User: Which surface does this antibody Fv cover on its target, an ELM2 domain-containing protein from Alkaliphilus?

Target: MMELQLAKNKLVADNYTCVVVSKGVVCYTSVEKGIKPLMLPLMQDKNIFSNMVLADKIIGKAAALLVIYSGITKVYADTMSSEAKKIFEKNNVHYEYQVEVPYILNRDKTSICPIEKLVEKIDSPDDAYNEIKEFLIK

Starting binder: VH: QVQLKESGPGLVAPSQSLSITCTVSGFSLTSANVHWVRQPPGKGLEWLGVIEILGDTYYNSALMSRVSISKDNSKSQVFLKMKSLQTDDTAMYYCARLVLANLKIARIMDYWGQGTSVTVSS VL: QAVVTQESALTTSPGETVTLTCRSSTGAVGDGNYANWVQEKPDHLFTGLIGGTTKRFPGVPARFSGSLIGDKAALTITGAQTEDEAIYFCALSTEHTSVFGGGTKLTVL

Backbone model:
């Protein structure tokens, strides 16, 4: 509610890709692209985002599964995929977005994002985290 | 128990290259970032760079043409290399870990190695 | 290209409260950067005190606290002790990089 609006405002005003808010305070920001803003902190501490609020430029299925994995309870995205919405609805996560798209594309917009393809047939948050981690440490 | 230990050459001739190894224990290099910092005699600390969990590196812009950092996760080792050494590169060299334990993430070194002395002299 | 500025030296006495400050040349501390405080004692003994501007590391005495004062980060020692005589470095960190200040020599007489 108020925390989600703070996260959204900070994301837009300061051109971050990722903003996390807890207890009315911006506690994490990133300008990294893709899944790294969520994965790097989660790889260091699974509970680092527990019960917090996220604003992100783009939330696809992979990010949505990481939201569930991490215990984030409310999200905003500039762009959200249809699969991300389904995940949030199924898991009772509050979500808002500016634009819905069927797929998250790669940077060149020539094909589906590699991370989205990696998790295409994964429904478990724990499995998604492990697969994304394995992919990134290669 | 978290520990870091630097091992280096001690004495290096001008124009030569420096290699220092940081051996870590008590944590995984896939769960924490490692920073390199130096302290010239009688002066303050200078941040050299970081190697992150996934192997991405970031460097002090004043030094980035001469510094490289790499690691071997399986050996629990982080490597600092510097080229074209000069006498003003004489310093104590440290590796340090950052712990991300909570909301207001500590992004600076909570555990430090003992340091290794490097003297650049003919 | 940020420059981090600290007092070069401060003197206090046992039992007194002393505040060390840390300023960035590029703007206020706290919005996209975070202050960390490190204590250096003789023989190059470095101990992390404060991270994330306000978070005390485990095992650090409660007399050490971190805060924001105006545009600056601050380290406050409430009830200074003789063993607090040390050099205190501030580092301002962004997502990927860090810049150290020149350090403050604290003398406790």
């Amino acid at each position: 509610m108020m925390e989600l609006q703070l996260a959204k405002n900070k994301l837009v005003a300061d051109n971050y890709t990722c903003v996390v808010v807890s207890k009315g305070v911006v506690c994490y920001t990133s300008v990294e692209k893709g899944i790294k803003p969520l994965m790097l902190p989660l790889m260091q501490d699974k509970n680092i985002f527990s019960n917090m609020v996220l604003a992100d430029k783009i939330i696809g299925k992979a990010a949505a599964l990481l939201v569930i994995y991490s215990g984030i309870t409310k999200v905003y995205a500039d762009t959200m995929s249809s699969e991300a919405k389904k995940i949030f609805e199924k898991n009772n996560v509050h979500y808002e977005y500016q634009v819905e798209v069927p797929y998250i594309l790669n940077r060149d917009k020539t094909s589906i994002c590699p991370i989205e393809k990696l998790v295409e047939k994964i429904d478990s948050p724990d499995d998604a985290y492990n697969e994304i981690k394995e992919f990134l440490i290669k | 128990q978290v520990q870091l230990k630097e091992s280096g050459p001690g004495l290096v001739a001008p124009s030569q290259s420096l290699s220092i190894t940081c051996t870590v224990s008590g944590f995984s290099l896939t769960s924490a970032n490692v920073h390199w910092v130096r302290q010239p005699p009688g002066k303050g600390l200078e941040w050299l760079g970081v190697i992150e969990i996934l192997g991405d590196t970031y460097y002090n812009s004043a030094l980035m043409s001469r510094v490289s950092i790499s690691k071997d996760n399986s050996k629990s080792q982080v490597f600092l290399k510097m080229k074209s050494l000069q006498t003003d590169d004489t310093a104590m060299y440290y590796c340090a870990r950052l712990v991300l334990a909570n909301l207001k993430i500590a992004r600076i070194m909570d555990y430090w190695g003992q340091g290794t002395s490097v003297t650049v002299s003919s | 290209q940020a420059v981090v500025t600290q007092e070069s030296a401060l003197t206090t006495s046992p039992g007194e409260t002393v505040t060390l400050t840390c300023r960035s040349s590029t703007g206020a501390v706290g919005d996209g950067n975070y202050a960390n405080w490190v204590q250096e004692k003789p023989d190059h003994l470095f101990t992390g005190l404060i991270g994330g501007t306000t978070k005390r590391f485990p095992g650090v005495p409660a007399r050490f606290s971190g805060s924001l004062i105006g545009d600056k980060a601050a380290l406050t020692i409430t009830g200074a002790q003789t063993e607090d005589e040390a050099i205190y470095f501030c580092a301002l960190s962004t997502e990927h990089t860090s810049v150290f200040g020149g350090g403050t020599k604290l003398t406790v007489l």

Model: It covers a largely hydrophobic patch around Tyr28, Leu40, Met43, Ile48 and Ile137, bordered by polar residues including Lys10, Glu32, Lys36 and Gln44. Binder residues carry VH or VL, numbered sequentially along each chain; all others are the target's. Every structure and binding change here is computed, with no confirmation by measurement.

User: Should I expect VH p.Ser31Ile + VL p.Gly32Asp to leave binding intact, or change it?

Model: VH Ser31 grazes Met43 and Gln44, and VL Gly32 grazes Tyr16. Predicted binding changes for the better, making this the baseline. VL Asp32 rests against Tyr16 and neighbouring VL Asp31 against Lys10, while VH Ile31 stays peripheral. That suggests a VL contribution, though neither mutation is isolated.

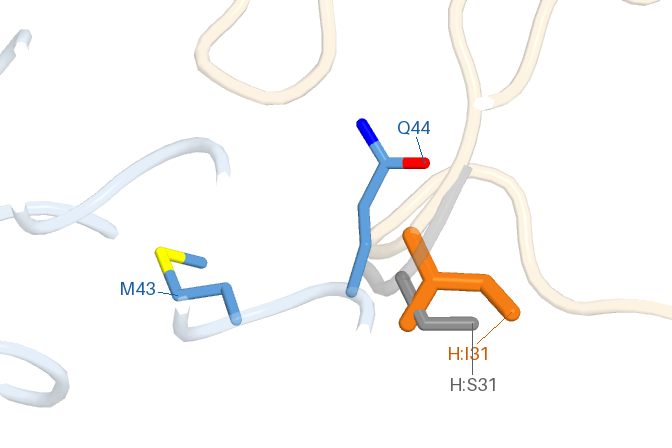
VH p.Ser31Ile beside Met43 and Gln44, with the old side chain gray, the new orange and target residues blue. Only one of the repeated predictions is pictured each time, with dashes for its possible hydrogen bonds; the text follows the consensus of the predictions, so the two can differ.

User: Is it true, as my colleague thinks, that VH p.Asp56Asn + VH p.Tyr58Ser + VL p.Asp32Ser lowers predicted binding?

Model: VH Asp56 forms a salt bridge with Lys36, VH Tyr58 hydrogen-bonds to Glu32, and VL Asp32 meets Tyr16. Yes, predicted binding is far poorer. No reliable pose emerges, so blaming those lost contacts is only an inference.

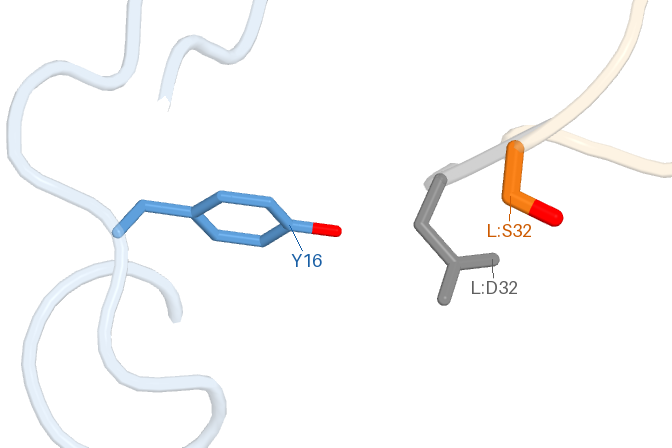
VL p.Asp32Ser beside Tyr16.

User: So if I introduce VH p.Ile31Asp + VH p.Val99Tyr + VH p.Ile108Lys, does binding go down?

Model: VH Ile31 skims Met43 and Gln44, VH Val99 skims Gln44, and VH Ile108 has no lasting contact. No, predicted binding rises greatly, giving a new baseline. VH Tyr99 hydrogen-bonds to Asp45 and VH Lys108 to the Gln44 backbone, while VH Asp31 touches only lightly. VH Arg107 gains a salt bridge to Asp45 and VH Lys104 a backbone bond to Cys27, though VH Leu100 loses its backbone bond to Gln44. Donors and positive charge probably suit acidic Asp45.

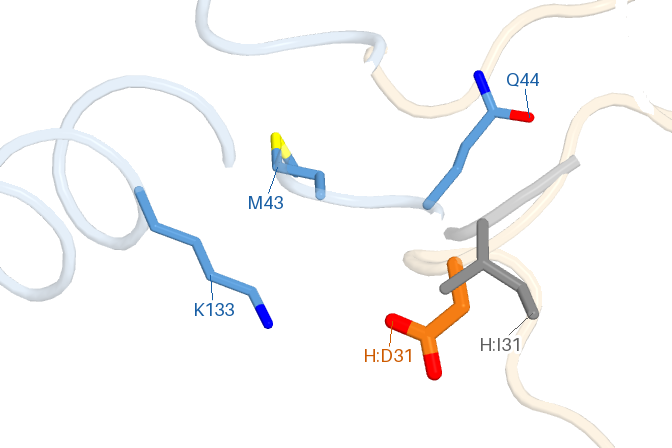
VH p.Ile31Asp beside Met43, Gln44 and Lys133.

User: Would VH p.Asp56Ala + VH p.Leu100Val + VH p.Arg107Thr tighten or loosen the grip?

Model: VH Asp56 pairs with Lys36, VH Leu100 lies against Gln44 and Ile48, and VH Arg107 pairs with Asp45. The predicted grip loosens. VH Ala56 and VH Val100 disengage, and VH Thr107 only brushes Asp45. Losing salt bridges and hydrophobic reach could each contribute.

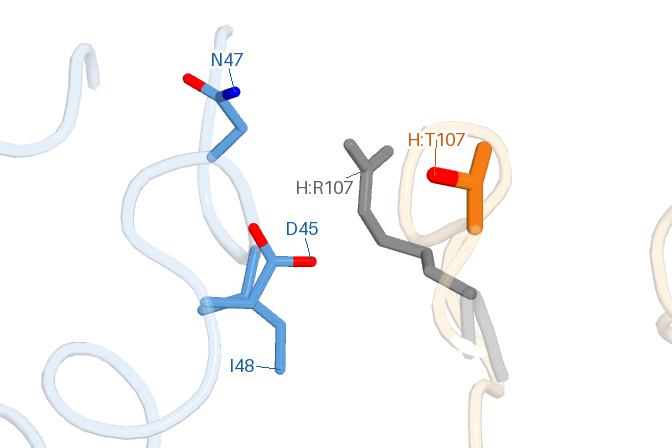
VH p.Arg107Thr beside Asp45, Asn47 and Ile48.

User: Should I expect VH p.Leu100Asp + VH p.Asn102Ser to preserve binding, or change it?

Model: VH Leu100 covers Gln44 and Ile48, while VH Asn102 grazes Tyr28. The prediction changes for the worse. VH Asp100 loses contact, VH Ser102 stays marginal, and the VH Tyr58 and VH Tyr99 hydrogen bonds disappear. A carboxylate probably fits poorly near oily Ile48 and acidic Asp45.

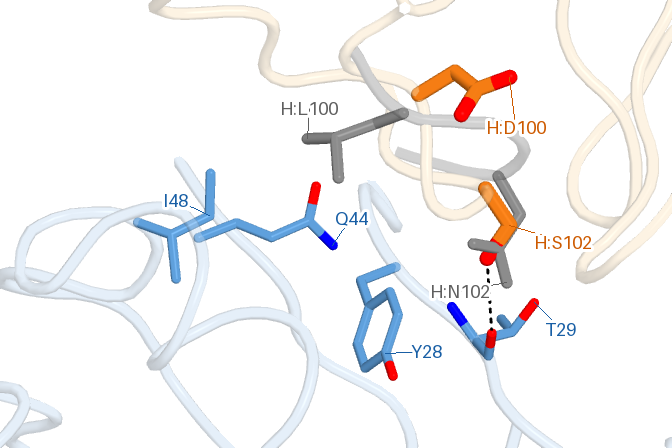
VH p.Leu100Asp + VH p.Asn102Ser beside Tyr28, Thr29, Gln44 and Ile48.

User: Is my colleague right to expect weaker binding from VH p.Ile53Tyr + VH p.Leu103Ile?

Model: VH Ile53 sits against Met43 and Gln44, and VH Leu103 against Tyr28 and Ile48. Yes, predicted binding is much weaker. Tyrosine might crowd the target helix, but without a trustworthy pose the cause stays open.

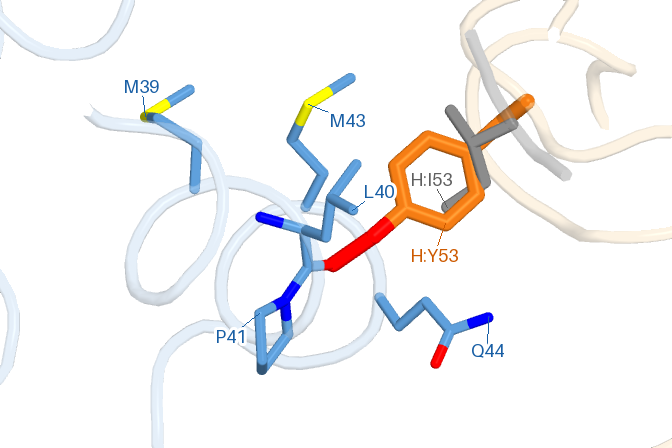
VH p.Ile53Tyr beside Leu40, Met43 and Gln44.

User: If I introduce VH p.Tyr58Ser + VH p.Tyr99Ala + VH p.Arg107Phe, does binding go down?

Model: VH Tyr58 bonds to Glu32, while VH Tyr99 and VH Arg107 hold Asp45. Yes, it is predicted to drop. VH Ser58 and VH Ala99 make no stable contact, and VH Phe107 hardly reaches Asp45. Both acids lose partners, a plausible cause.

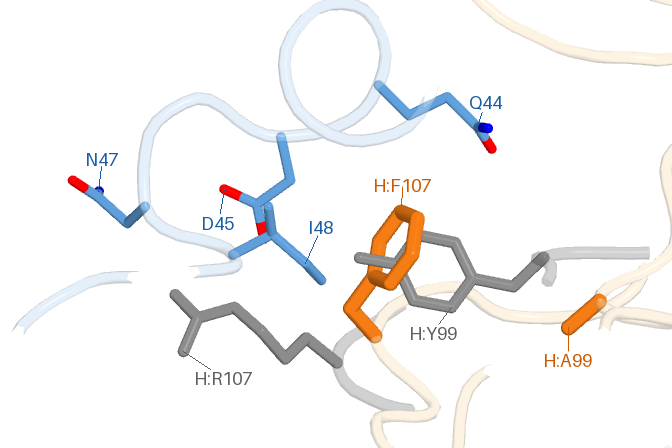
VH p.Tyr99Ala + VH p.Arg107Phe beside Gln44, Asp45, Asn47 and Ile48.

User: Would VH p.Tyr99Ser + VL p.Asp32Gln + VL p.Glu95His tighten or loosen the grip?

Model: VH Tyr99 bonds to Asp45, VL Asp32 to Lys10 and Tyr16, and VL Glu95 to Ser30 and the Val31 backbone. Loosen it, by prediction. VH Ser99 disengages, VL Gln32 skims Tyr16, and VL His95 skims Tyr16 and Thr29. The lost bonds apparently outweigh any relief from repulsion by nearby Asp14 and Glu32.

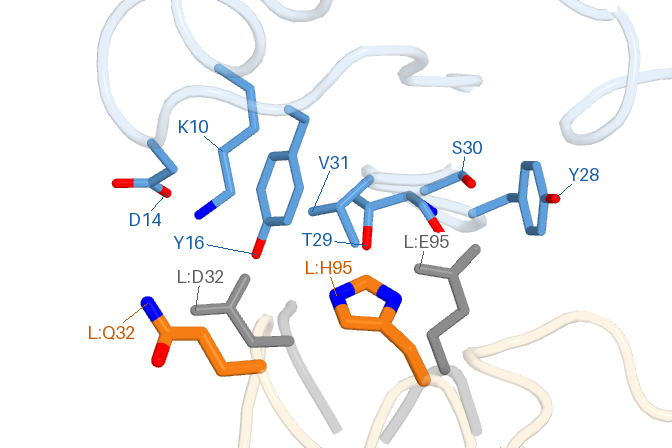
VL p.Asp32Gln + VL p.Glu95His beside Lys10, Tyr16, Ser30 and Val31.

User: Should I expect VH p.Leu103Phe + VH p.Ile105Val to leave binding intact, or change it?

Model: VH Leu103 touches Tyr28 and Ile48, and VH Ile105 touches Cys27, Ile48 and Met52. Predicted binding improves, and this becomes the baseline. VH Phe103 additionally reaches Pro41 and Phe49, while VH Val105 keeps only Ile48. The ring probably fills this hydrophobic patch better, although the trial cannot separate the mutations.

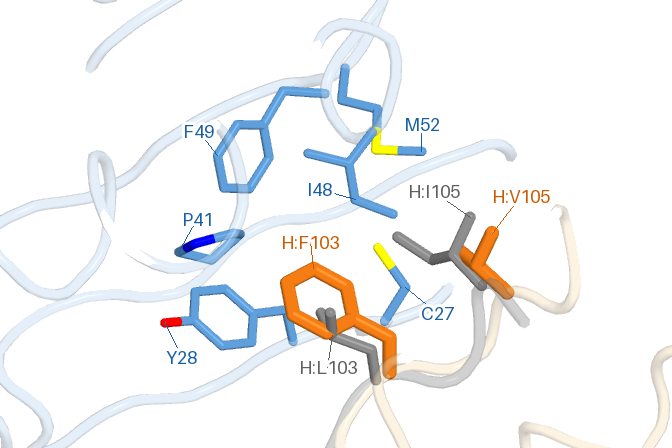
VH p.Leu103Phe + VH p.Ile105Val beside Tyr28, Pro41, Ile48 and Phe49.

User: Does VH p.Thr30Arg + VH p.Phe103Gly weaken predicted binding, as my colleague thinks?

Model: VH Thr30 rests on Ile137, and VH Phe103 occupies that hydrophobic patch. Yes, the prediction agrees. VH Arg30 keeps Ile137, but VH Gly103 merely grazes Cys27, and VH Tyr99 loses its Asp45 bond. Extra packing by VH Val105 apparently cannot replace the ring.

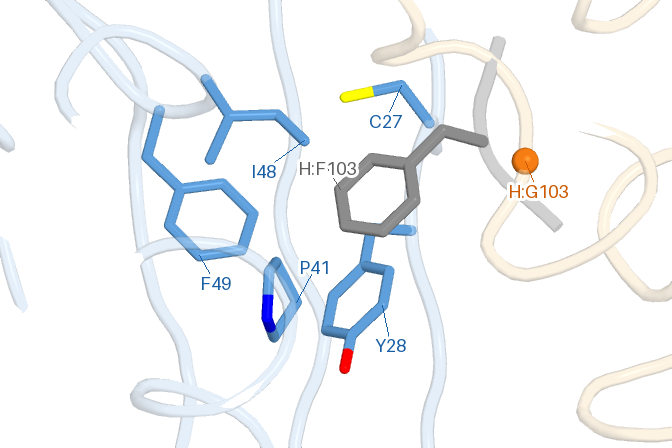
VH p.Phe103Gly beside Tyr28, Pro41, Ile48 and Phe49.

User: So with VH p.Asp56Tyr + VH p.Leu100Asp, does binding go down?

Model: VH Asp56 pairs with Lys36, and VH Leu100 contacts Gln44 and Ile48. Yes, predicted binding falls sharply. The pose is too uncertain to read, but removing a salt bridge while putting charge near Ile48 could be costly.

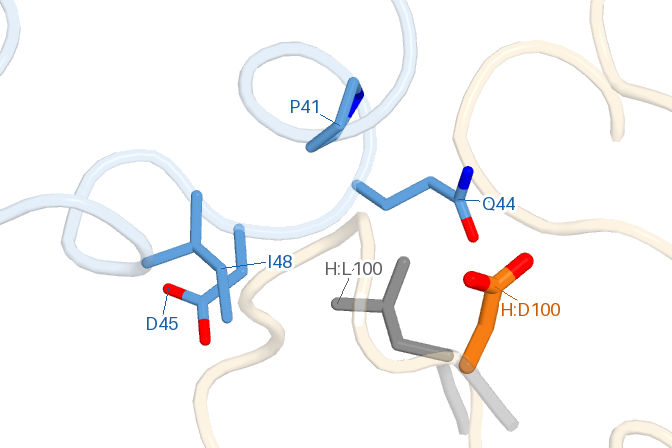
VH p.Leu100Asp, laid onto the earlier design's pose, beside Pro41, Gln44, Asp45 and Ile48.

User: Would VH p.Tyr58His + VH p.Arg107Thr tighten or loosen the grip?

Model: VH Tyr58 bonds to Glu32, and VH Arg107 pairs with Asp45 while lying along Asn47 and Ile48. The modelled grip loosens. VH His58 loses contact, and VH Thr107 makes just a hydrogen bond to Asp45, probably a poor substitute for arginine's charge and length.

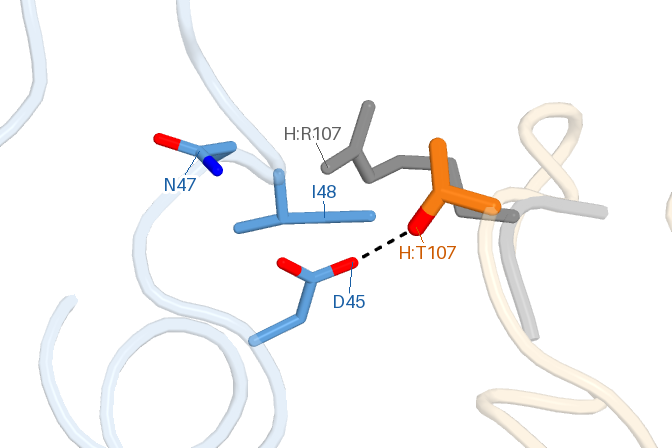
VH p.Arg107Thr beside Asp45, Asn47 and Ile48.

User: Should I expect VH p.Ile53Tyr + VL p.Tyr34Ile to preserve binding, or change it?

Model: VH Ile53 meets Leu40, Met43 and Gln44, and VL Tyr34 skims the strand from Val26 to Thr29. Predicted binding becomes far worse. VH Tyr53 keeps that packing and bonds to the Leu40 backbone, but VL Ile34 disengages, VH Tyr99 loses its Asp45 bond, and VH Leu100 leaves Gln44 and Ile48. Bulk at VH 53 may displace CDR-H3, which would fit both tyrosine trials.

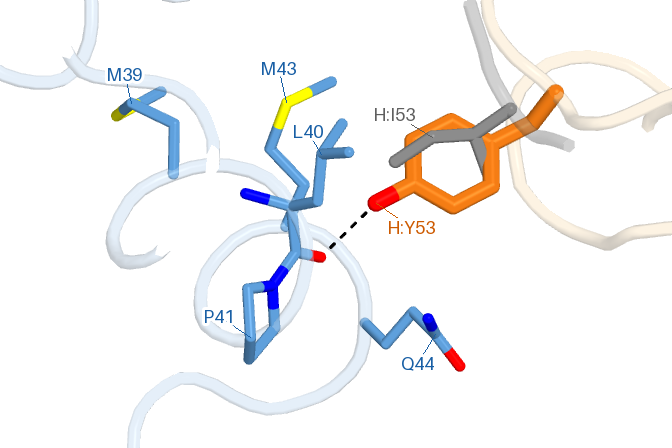
VH p.Ile53Tyr beside Leu40, Pro41, Met43 and Gln44.

User: Is my colleague right to expect weaker binding from VH p.Ala32His + VH p.Asn33Phe + VH p.Ile53Gly?

Model: VH Ala32 and VH Asn33 graze Gln44, while VH Ile53 covers Leu40, Met43 and Gln44. No, predicted binding is stronger, making this the baseline. VH Gly53 gives up contact, but VH His32 meets Gln44, VH Phe33 covers Leu40 and Gln44, and VH Glu52 gains a salt bridge to Lys36. VL Asp31 loses its bridge to Lys10. Glycine may make room for the rings to take over the helix packing.

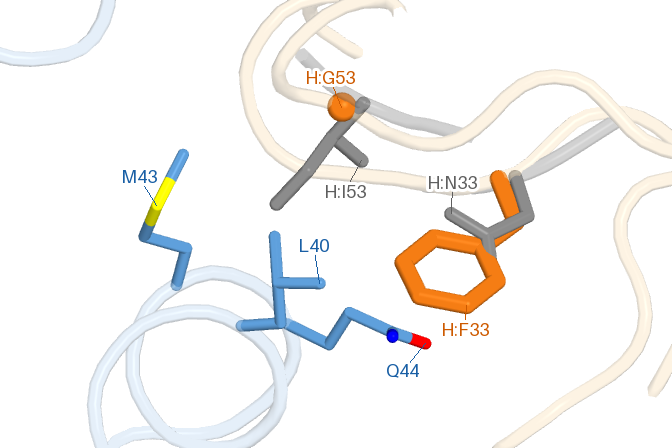
VH p.Asn33Phe + VH p.Ile53Gly beside Leu40, Met43 and Gln44.

User: If I introduce VL p.Asp31Glu + VL p.Asp32Gly, does binding go down?

Model: VL Asp31 touches Val26, and VL Asp32 bonds to Lys10 and Tyr16. No, predicted binding holds about steady, and the baseline stays. VL Gly32 contributes little contact, but VL Glu31 takes over the Lys10 salt bridge, which probably compensates.

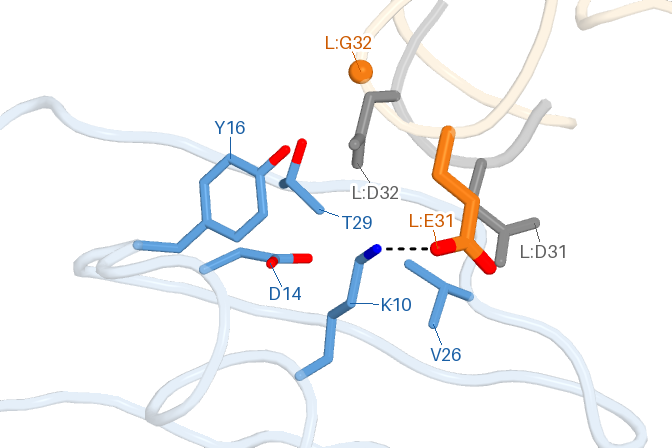
VL p.Asp31Glu + VL p.Asp32Gly beside Lys10, Asp14, Tyr16 and Val26.

User: Would VH p.Lys104Tyr + VL p.Asp31Gly + VL p.Asp32Arg tighten or loosen the grip?

Model: VH Lys104 pairs backbones with Cys27, VL Asp31 touches Val26, and VL Asp32 holds Lys10 and Tyr16. The predicted grip loosens greatly. VH Tyr104 touches Cys27 without the backbone bond, VL Gly31 bonds through its backbone to Lys10, and VL Arg32 pairs with Asp14. VH Tyr99 loses its Asp45 bond and VH Leu100 its packing, so the new salt bridge seemingly cannot offset a disturbed CDR-H3.

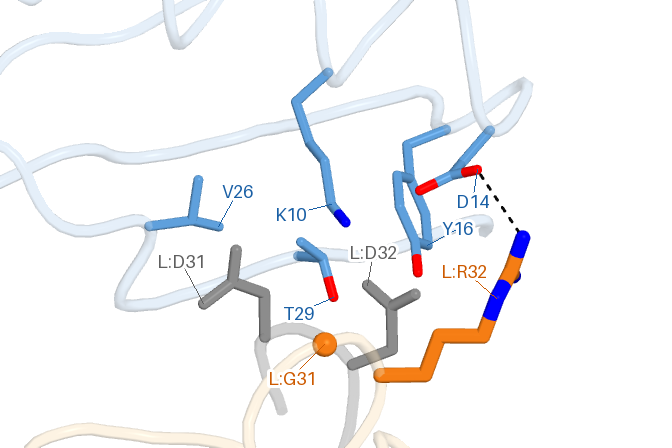
VL p.Asp31Gly + VL p.Asp32Arg beside Lys10, Asp14, Tyr16 and Val26.

User: Which design comes out best, and what does this target want?

Model: The best design carries the mutations from trials 1, 3, 9 and 14, with aspartate superseding isoleucine at VH 31. Its interface is confidently modelled, and its predicted binding is far better than the starting binder's.

Final binder: VH: QVQLKESGPGLVAPSQSLSITCTVSGFSLTDHFVHWVRQPPGKGLEWLGVIEGLGDTYYNSALMSRVSISKDNSKSQVFLKMKSLQTDDTAMYYCARLYLANFKVARKMDYWGQGTSVTVSS VL: QAVVTQESALTTSPGETVTLTCRSSTGAVGDDNYANWVQEKPDHLFTGLIGGTTKRFPGVPARFSGSLIGDKAALTITGAQTEDEAIYFCALSTEHTSVFGGGTKLTVL

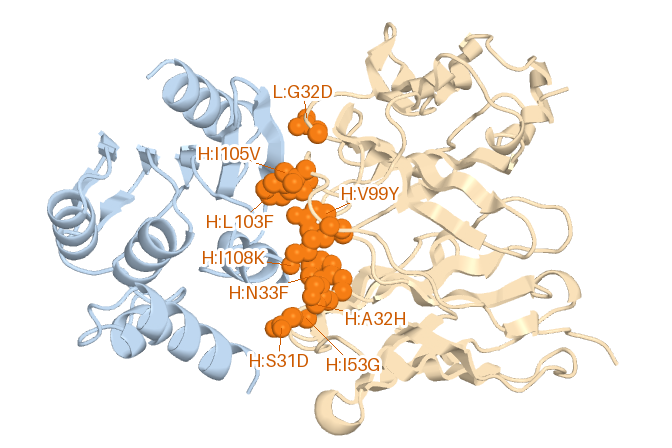
The final complex, target pale blue and binder pale orange, with side chains that differ from the start as orange spheres.

The predictions favor a hydrophobic centre: leucine at VH 100 and phenylalanine at VH 103 around Ile48, with VH Leu54 against Leu40, Met43, Leu136 and Ile137. Rings at VH 32 and VH 33, combined with glycine at VH 53, suit the helix bearing Gln44.

Around that centre, they favor complementary polar partners: VH Tyr99, VH Arg107 and VH Lys108 at Asp45, acids at VH 52 and VH 56 for Lys36, VH Tyr58 and VL His96 for Glu32, and VL Glu95 for Ser30. An acid at either VL 31 or VL 32 can serve Lys10, while the VH Lys104 backbone pairs with Cys27.

Because the mutations come in groups, individual preferences remain inferences. The predictions disfavor tyrosine at VH 53, aspartate at VH 100, glycine at VH 103, and stripping Asp45, Lys36 or Glu32 of their partners.